# Review of a minibinder against a UvrC-like endonuclease domain protein

The binder covers a patch of helices and adjoining loops, rich in charged and polar side chains. Its target is a cyanobacteria-specific protein containing a UvrC-like endonuclease domain, from the Terrabacteria group.

Target sequence, possibly a single domain: MEKFNVNNISKQNRQFELFGSNVNTSINFQNSNNLKIKGEILTEWRNRIYNHQYKISKDTHNKTFRQTSLPISTISNERKIDPFSLQPLSLNFWRTNQYIHNGPAMYFVIDSMENSKIILYIGETNSANKRWKGEHDCKNYLMNYKEALAHNKLSSHQDIRFFLDVPKEVKLRRKLEQQLIYLWLPPFNKETRDRWATTFINN

Starting minibinder, 71 residues: MTEEEILATLFRLAEQTIQLAKEVYEAMKDVERQYGKKNEDAVTLERIEDRLDDVLDDLEDAAARTLERMA

Predicted complex (target, then binder):
């Protein structure tokens, strides 16, 4: 699937929808409804994701603990990665020249709320030291998520974390990306968004 | 304007900024595809997107300060 579907972007362009005049009333109701998302629904959605990812994190730790008794080739590459153990960076890491790597990486956008962490988005990059370009739909989901939290007087902190031991070849790196997405089921990736019914956040 | 109205405005402007950045990014990729990555217009569009991301960061910072005042 292409990351940039021009038709989807055109349909999601609020400027074009605003140009459509009285469609504004319908659009305003739908778009402003994410500001009225009940905290209970948001929390239950987050807890379901947390529960899945906690099980995966536990399984990854167990496989790492047993790694000395298993050949490396029998453990799939995506199961060797523990994103929660990686160094957290601010989403603006490139502005302060506090980058780790000038080259390819896998990255994880992680949300921390009190004592729970979840992975919101998984991506790959050719150059980890450059501005996080992230899928623009992911940025939309993240912004609406923050807005829903604020409306419900909840707060969380987001960071980005990089895993550097990845294939240089883009096709192999994208295969690893897909494996990680289907393992962790992050809610803002298009591949796994429906798994959690995440679209309520954008609409 | 109340603090709640200010906050809502900041989030709305952030959403509009993200949508504009998407359009700029797509235009940049179209120019790159047709004329190459070193094309002067593609480079300009990349710089514009970077500036829009800076605007988005400022809007988020302003929203965070507004939330702090409301607490």
């Amino acid at each position: 699937m292409e990351k940039f579907n021009v038709n989807n972007i055109s349909k999601q362009n609020r400027q074009f929808e605003l140009f459509g005049s009285n469609v504004n009333t319908s659009i305003n109701f739908q778009n402003s409804n994410n500001l009225k998302i009940k905290g209970e629904i948001l929390t239950e959605w987050r807890n379901r994701i947390y529960n899945h990812q906690y099980k995966i994190s536990k399984d990854t730790h167990n496989k790492t603990f047993r790694q000395t008794s298993l050949p490396i080739s029998t453990i799939s590459n995506e199961r060797k990665i523990d994103p929660f153990s990686l160094q957290p960076l601010s989403l603006n890491f490139w502005r302060t020249n506090q980058y780790i790597h000038n080259g390819p990486a896998m990255y994880f956008v992680i949300d921390s709320m009190e004592n729970s962490k979840i992975i919101l988005y998984i991506g790959e990059t050719n150059s980890a030291n450059k501005r996080w370009k992230g899928e623009h739909d992911c940025k939309n989901y993240l912004m609406n998520y923050k807005e829903a939290l604020a409306h419900n007087k909840l707060s969380s902190h987001q960071d980005i974390r990089f895993f550097l031991d990845v294939p240089k070849e883009v096709k192999l790196r994208r295969k690893l990306e897909q494996q990680l997405i289907y393992l962790w089921l992050p809610p803002f990736n298009k591949e796994t968004r429906d798994r959690w019914a995440t679209t309520f956040i954008n609409n | 304007m109340t603090e709640e109205e200010i906050l809502a405005t900041l989030f709305r402007l952030a959403e509009q900024t993200i949508q504009l950045a998407k359009e700029v990014y797509e235009a940049m990729k179209d120019v790159e595809r047709q004329y190459g990555k070193k094309n002067e217009d593609a480079v300009t569009l990349e710089r514009i997107e970077d500036r829009l991301d800076d605007v988005l960061d400022d809007l988020e910072d302003a929203a965070a300060r507004t939330l702090e005042r409301m607490a």

All structures and effects are computed rather than measured, with each effect drawn from comparing how well predicted interfaces rate. Each step mutates the baseline, the best design so far.

## Helix 2 and the loop at target Lys133

Step 1 makes E46D, and the predicted effect is positive. The starting binder has no reliable placement, whereas this variant settles with its Asp46 in a salt bridge to target Lys133. The shorter side chain may hold the same negative charge in a better position. E46D enters the baseline.

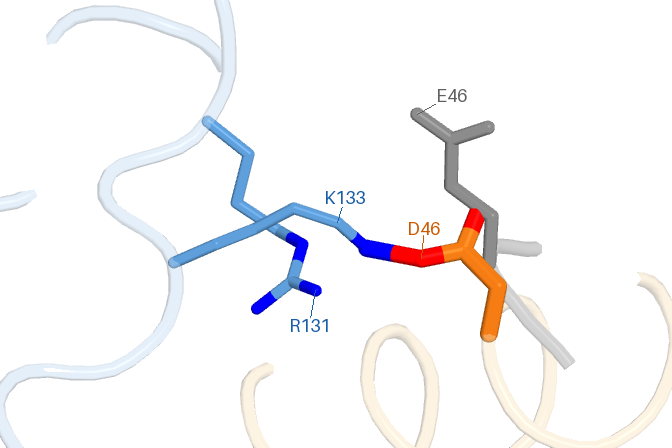
E46D is shown near target Arg131 and Lys133, with the old side chain gray, the new one orange and target residues blue. In every panel, a dashed line is a polar contact in that particular model; only those that persist from model to model count as bonds in the text.

## Around target His136 and Arg95

Step 2, Y25N in helix 1, has a strongly negative predicted effect. Binder Tyr25 rests against target His136, and with asparagine the binder can no longer be placed with confidence. A small amide probably cannot replace the ring's broad packing surface.

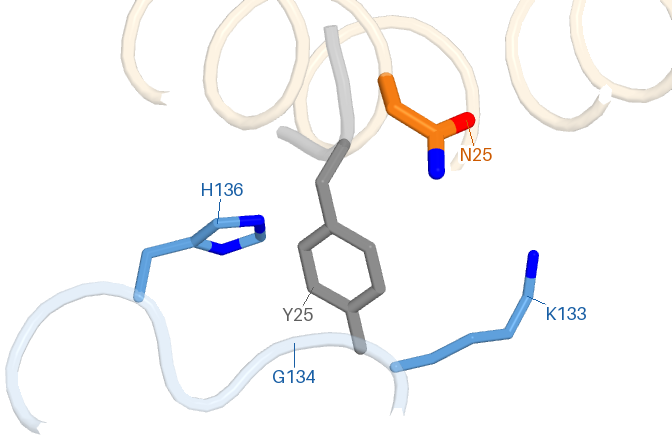
Y25N, overlaid on the earlier pose, appears with target Lys133, Gly134 and His136.

For step 3, D57A in helix 2, the predicted effect is strongly negative. Binder Asp57 only grazes target Asn92 and Arg95, yet the alanine variant has no dependable pose. Such light contacts do not explain the loss.

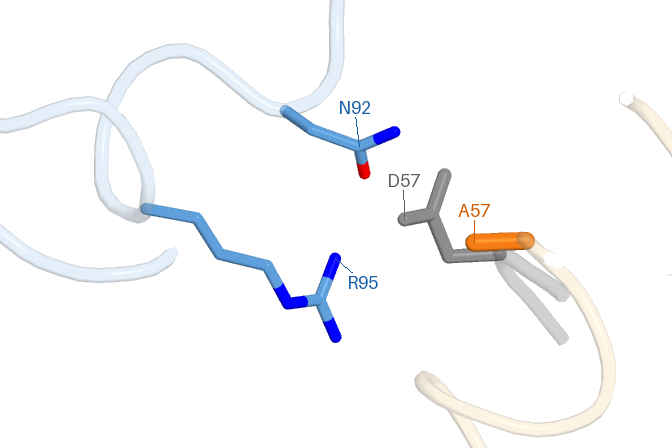
D57A, overlaid on the earlier pose, appears with target Asn92 and Arg95.

Step 4 combines K22Q, Y25D and V31M in helix 1, with a negative predicted effect. Binder Gln22 and Asp25 still meet target His136, but neutral glutamine gives up the lysine's salt bridge to target Asp137. Position 31 has no lasting contact either way. The binder shifts, losing the hydrogen bond from its Glu49 to target His136 and the salt bridge from its Asp50 to target Lys133.

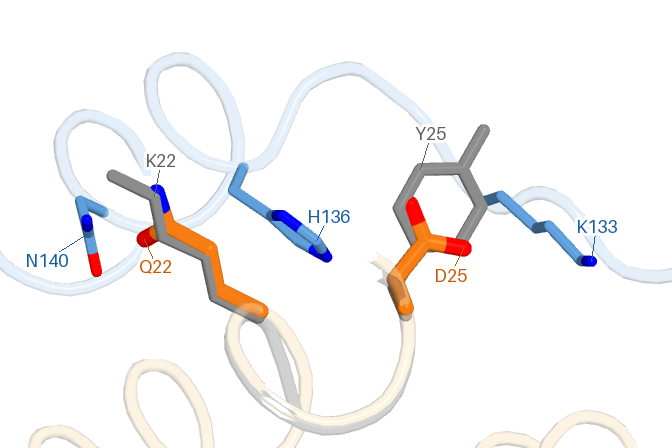
K22Q and Y25D are drawn with target Lys133, His136 and Asn140, the old binder superposed on the new pose.

K22R, Y25D and E49D follow in step 5, and their predicted effect is strongly negative. In the baseline all three positions touch target His136, while binder Lys22 pairs with target Asp137 and binder Glu49 with target Lys133. The variant's placement is uncertain, perhaps because both helices' contacts around the histidine change together.

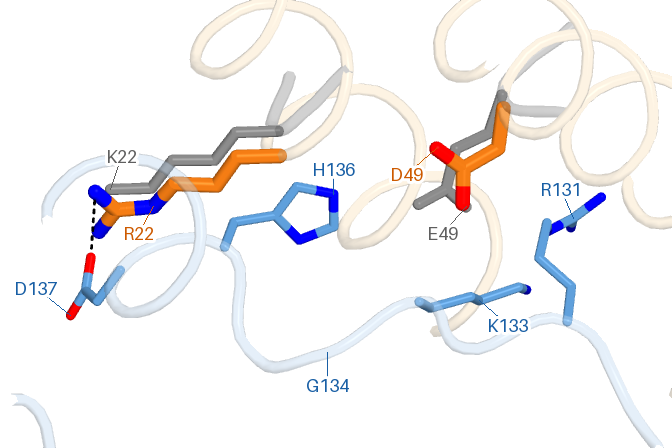
K22R and E49D are shown with target Arg131, Lys133, Gly134, His136 and Asp137.

## Along the target helix from His136 to Ala150

Step 6 pairs E15K in helix 1 with I-for-A substitution A63I in helix 2, for a strongly positive predicted effect. Binder Glu15 only brushes target Asn140, Met143 and Asn144. Its replacement packs against target Met143, hydrogen-bonds to Asn144 and forms a salt bridge with Glu147. Lysine plausibly suits this spot by offering a long nonpolar stem and a positive tip near an acid.

Binder Ile63 adds a light touch on target Met143 that alanine lacks, so neither mutation can take sole credit. Both join the baseline, although binder Asp54 loses its salt bridge to target Arg95 and binder Leu67 leaves target Ala150.

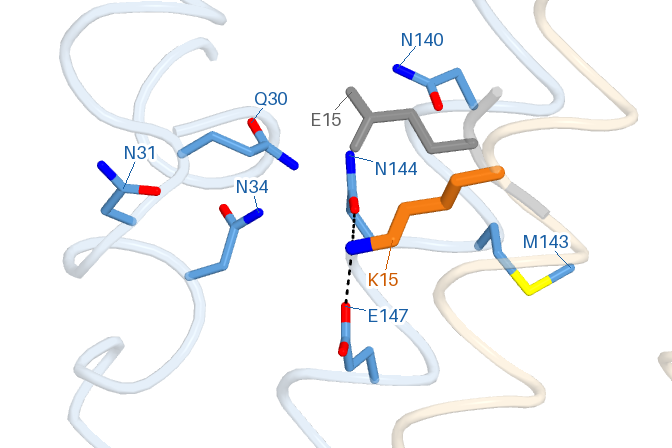
E15K is shown with target Gln30, Asn31, Asn34, Asn140, Met143, Asn144 and Glu147.

The predicted effect of K22Y, step 7, is neutral. Tyrosine keeps the packing on target His136 but drops the salt bridge to Asp137. On helix 2, binder Asp46 and Glu49 engage target Arg131, while binder Asp50, Asp53 and Asp54 lose salt bridges. These changes may roughly cancel, and the baseline keeps Lys22.

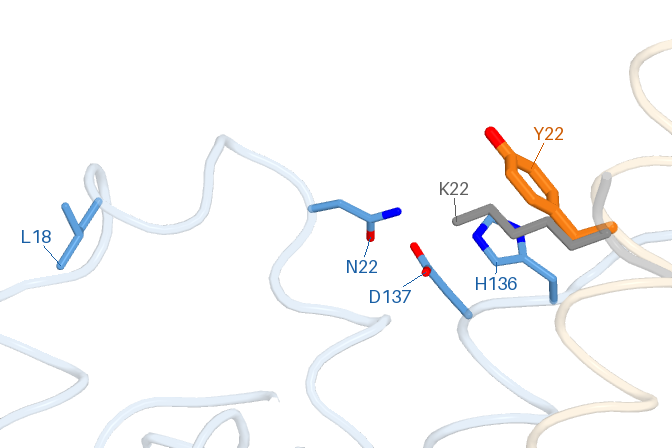
K22Y is shown with the target's Leu18, Asn22, His136 and Asp137.

Step 8 brings A21T, K22V and D46I, and the predicted effect is strongly negative. Binder positions 21 and 22 still touch target His136, but nonpolar Val22 and Ile46 cannot keep the salt bridges to target Asp137 and Lys133. Binder Lys15 also loses its hydrogen bond, and binder Ile18 its packing on the histidine. Since step 7 tolerates an uncharged position 22, losing Asp46 is a plausible but unisolated cause.

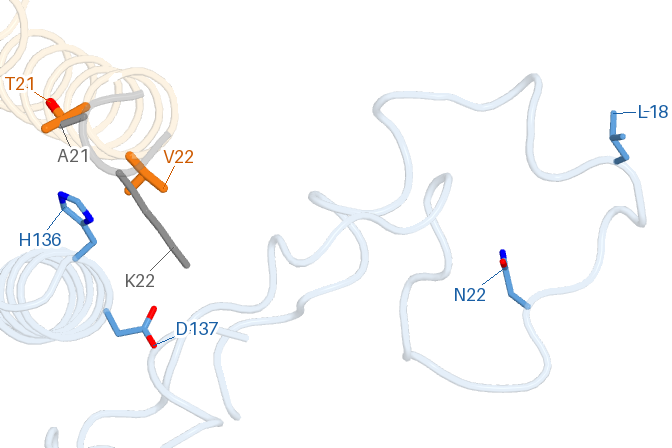
K22V and A21T appear with the target's Leu18, Asn22, His136 and Asp137.

In step 9, I18F, D54E and L56M give a strongly negative predicted effect. Binder Ile18 nestles among target His136, Lys139, Asn140 and Met143; phenylalanine misses Met143, perhaps because a flat ring fits poorly. The longer binder Glu54 trades a salt bridge with target Arg131 for a glancing contact, while position 56 still skims target Met143. Binder Lys15 comes off that methionine, and binder Asp53 loses its pairing with target Lys139.

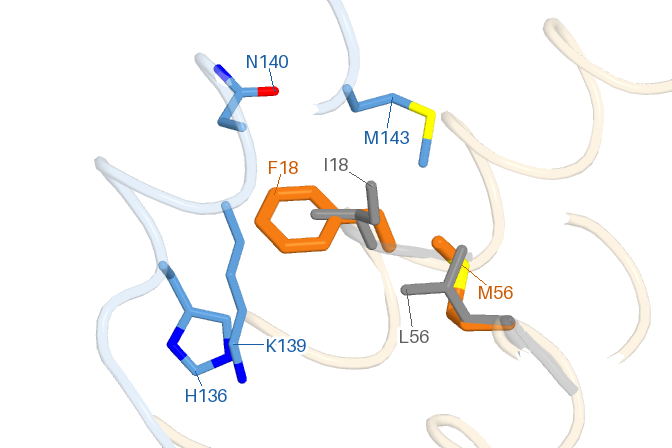
I18F and L56M are drawn with target His136, Lys139, Asn140 and Met143, the old binder superposed on the new pose.

Step 10 is F11R alone, and its predicted effect is strongly negative. Binder Phe11, in helix 1, lies across target Met143, Lys146 and Glu147, whereas arginine packs only against Glu147. Despite the nearby charges, this site seems to prefer a hydrophobic ring covering the methionine and its neighbors' carbon stems.

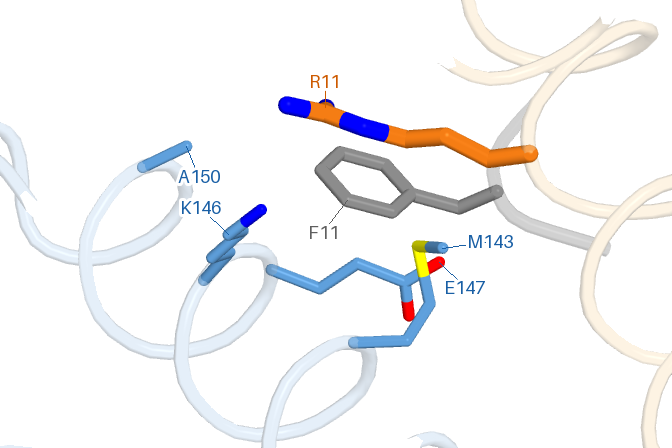
F11R is shown with target Met143, Lys146, Glu147 and Ala150.

With E26Y in step 11, the predicted effect is neutral. Neither side chain at this helix 1 position holds a target contact, which may explain the tolerance. Binder Asp46 and Glu49 gain contacts with target Lys133, but the baseline stays unchanged.

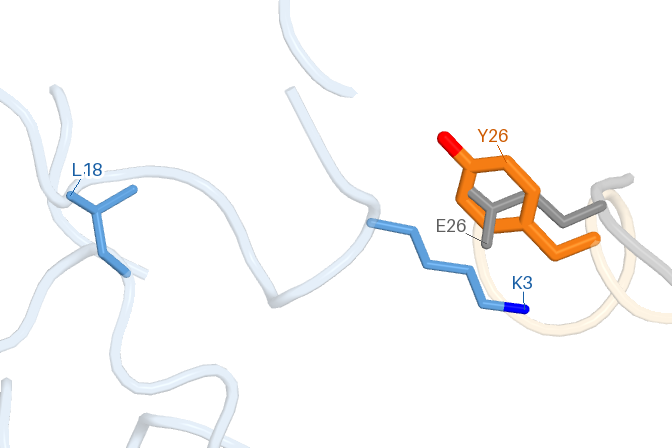
E26Y is shown with the target's Lys3 and Leu18.

## Across target Met143, Arg131 and Arg95

Step 12 couples A14T with D54V, and the predicted effect is strongly negative. In the baseline, binder Ala14 sits against target Met143 and binder Asp54 pairs with target Arg131. The variant cannot be placed reliably. Crowding by threonine, loss of the acid, or both could be responsible.

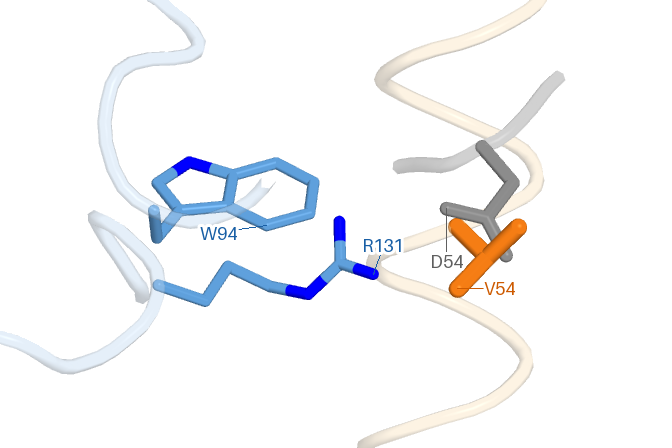
D54V, overlaid on the earlier pose, appears with target Trp94 and Arg131.

I18H, D54Y and I63W, in step 13, have a strongly negative predicted effect. Binder His18 keeps isoleucine's partners and hydrogen-bonds to the backbone of target His136. Binder Tyr54 exchanges the salt bridge with target Arg131 for packing on Arg95. Binder Trp63 reaches target Lys146 and Ala150, and binder Leu67 also meets that alanine.

However, the pose moves, separating binder Phe11, Ala14 and Lys22 from target Lys146, Met143 and Asp137, respectively. The bulky rings appear to make new contacts at the expense of existing ones.

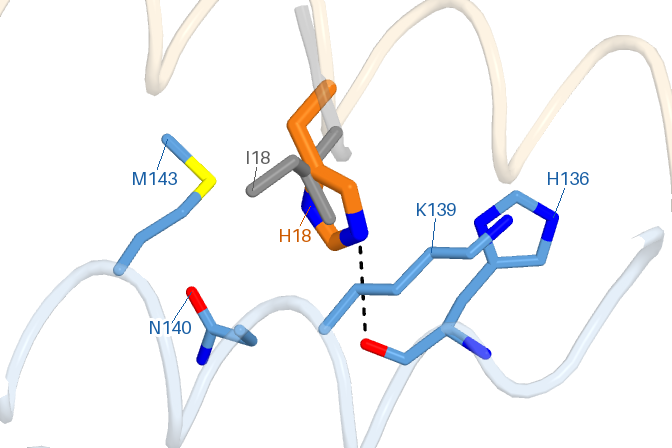
I18H is shown with target His136, Lys139, Asn140 and Met143.

Step 14 tries A21T with D53W, for a negative predicted effect. Binder Thr21 presses more closely on target His136. Binder Trp53 spreads over target Arg131, Lys133, His136 and Lys139, while binder Glu60 takes over the salt bridge to Lys139. As in step 8, which shares A21T, binder Lys15 loses its hydrogen bond and binder Ile18 its histidine contact, suggesting that threonine may disturb helix 1.

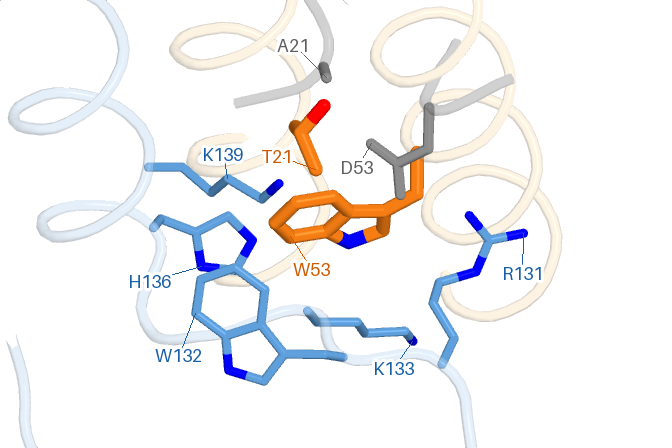
D53W and A21T appear with target Arg131, Trp132, Lys133, His136 and Lys139.

For I18T and D46T in step 15, the predicted effect is strongly negative. The smaller, more polar binder Thr18 retains only target Asn140. Binder Thr46 merely grazes target Lys133 instead of forming a salt bridge, and binder Asp53 loses its bridge to target Lys139. Reduced packing and lost charge pairing may both contribute.

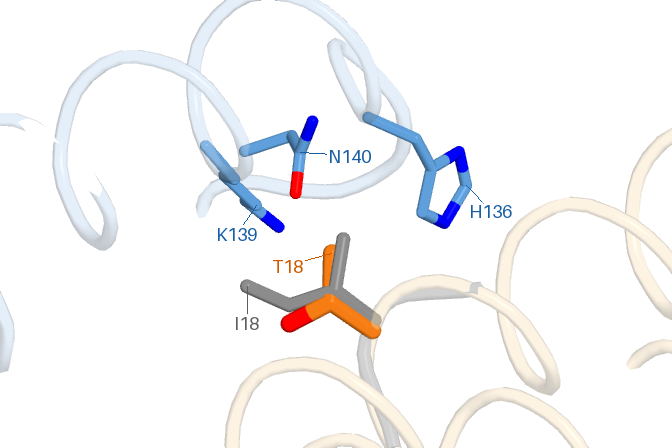
I18T is drawn with target His136, Lys139 and Asn140, the old binder superposed on the new pose.

Step 16 combines N39D, D53L and D57A, and the predicted effect is positive. Binder position 39, in the loop, makes no lasting contact before or after. Binder Leu53 gives up the salt bridge to target Lys139 but packs on Lys133 as well as Arg131, probably along their nonpolar stems. Binder Asp57, by now paired with target Arg95, becomes an alanine lying against target Asn92 and Arg95.

Binder Asp46 and Asp54 gain backbone hydrogen bonds with target Lys133 and Arg95, respectively, and binder Glu49 packs against that lysine. Given step 3, the effect of D57A seems to depend on the surrounding sequence. All three mutations are kept, with none individually credited.

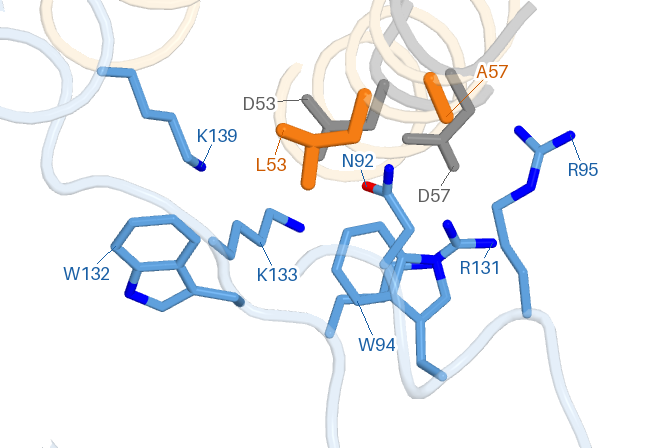
D53L and D57A appear with target Asn92, Trp94, Arg95, Arg131, Trp132, Lys133 and Lys139.

## The whole interface

The best design is that of step 16, carrying E15K, N39D, E46D, D53L, D57A and A63I. Relative to the start, the predicted effect is strongly positive, and the interface is modelled with confidence.

Final sequence: MTEEEILATLFRLAKQTIQLAKEVYEAMKDVERQYGKKDEDAVTLDRIEDRLLDVLADLEDAIARTLERMA

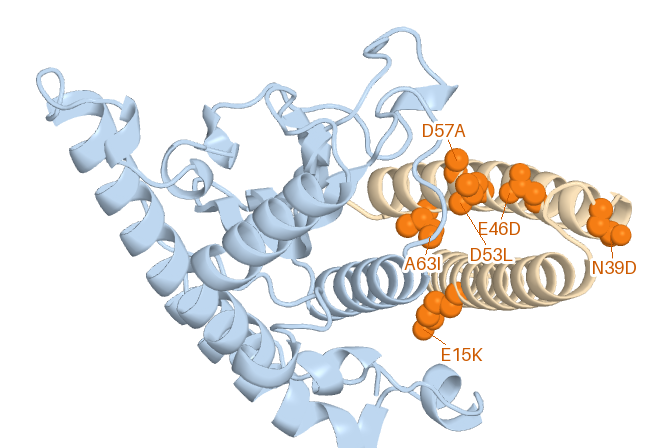
The final complex shows the target in pale blue and the binder in pale orange, with side chains that differ from the start as orange spheres.

On binder helix 1, the predictions favor hydrophobic Phe11, small Ala14 and branched Ile18 around target Met143, with binder Lys15 reaching target Asn144 and Glu147. Target His136 is best served by aromatic Tyr25 on the binder, alongside lysine or tyrosine at position 22.

On helix 2, they favor acids facing the target's basic residues: binder Asp46, Glu49 and Asp50 at the loop around target Lys133, binder Asp54 between target Arg131 and Arg95, binder Asp58 at Arg95, and binder Glu60 at target Lys146. Among these acids, nonpolar Leu53 and Ala57 fit as a combination.

The predictions argue most directly against F11R, Y25N and, in its earlier setting, D57A alone. Combined mutations also caution against replacing binder Ile18, removing the acid at 46, altering Asp54, or putting threonine at 14 or 21. Extra contact from a bulky side chain does not by itself improve predicted binding.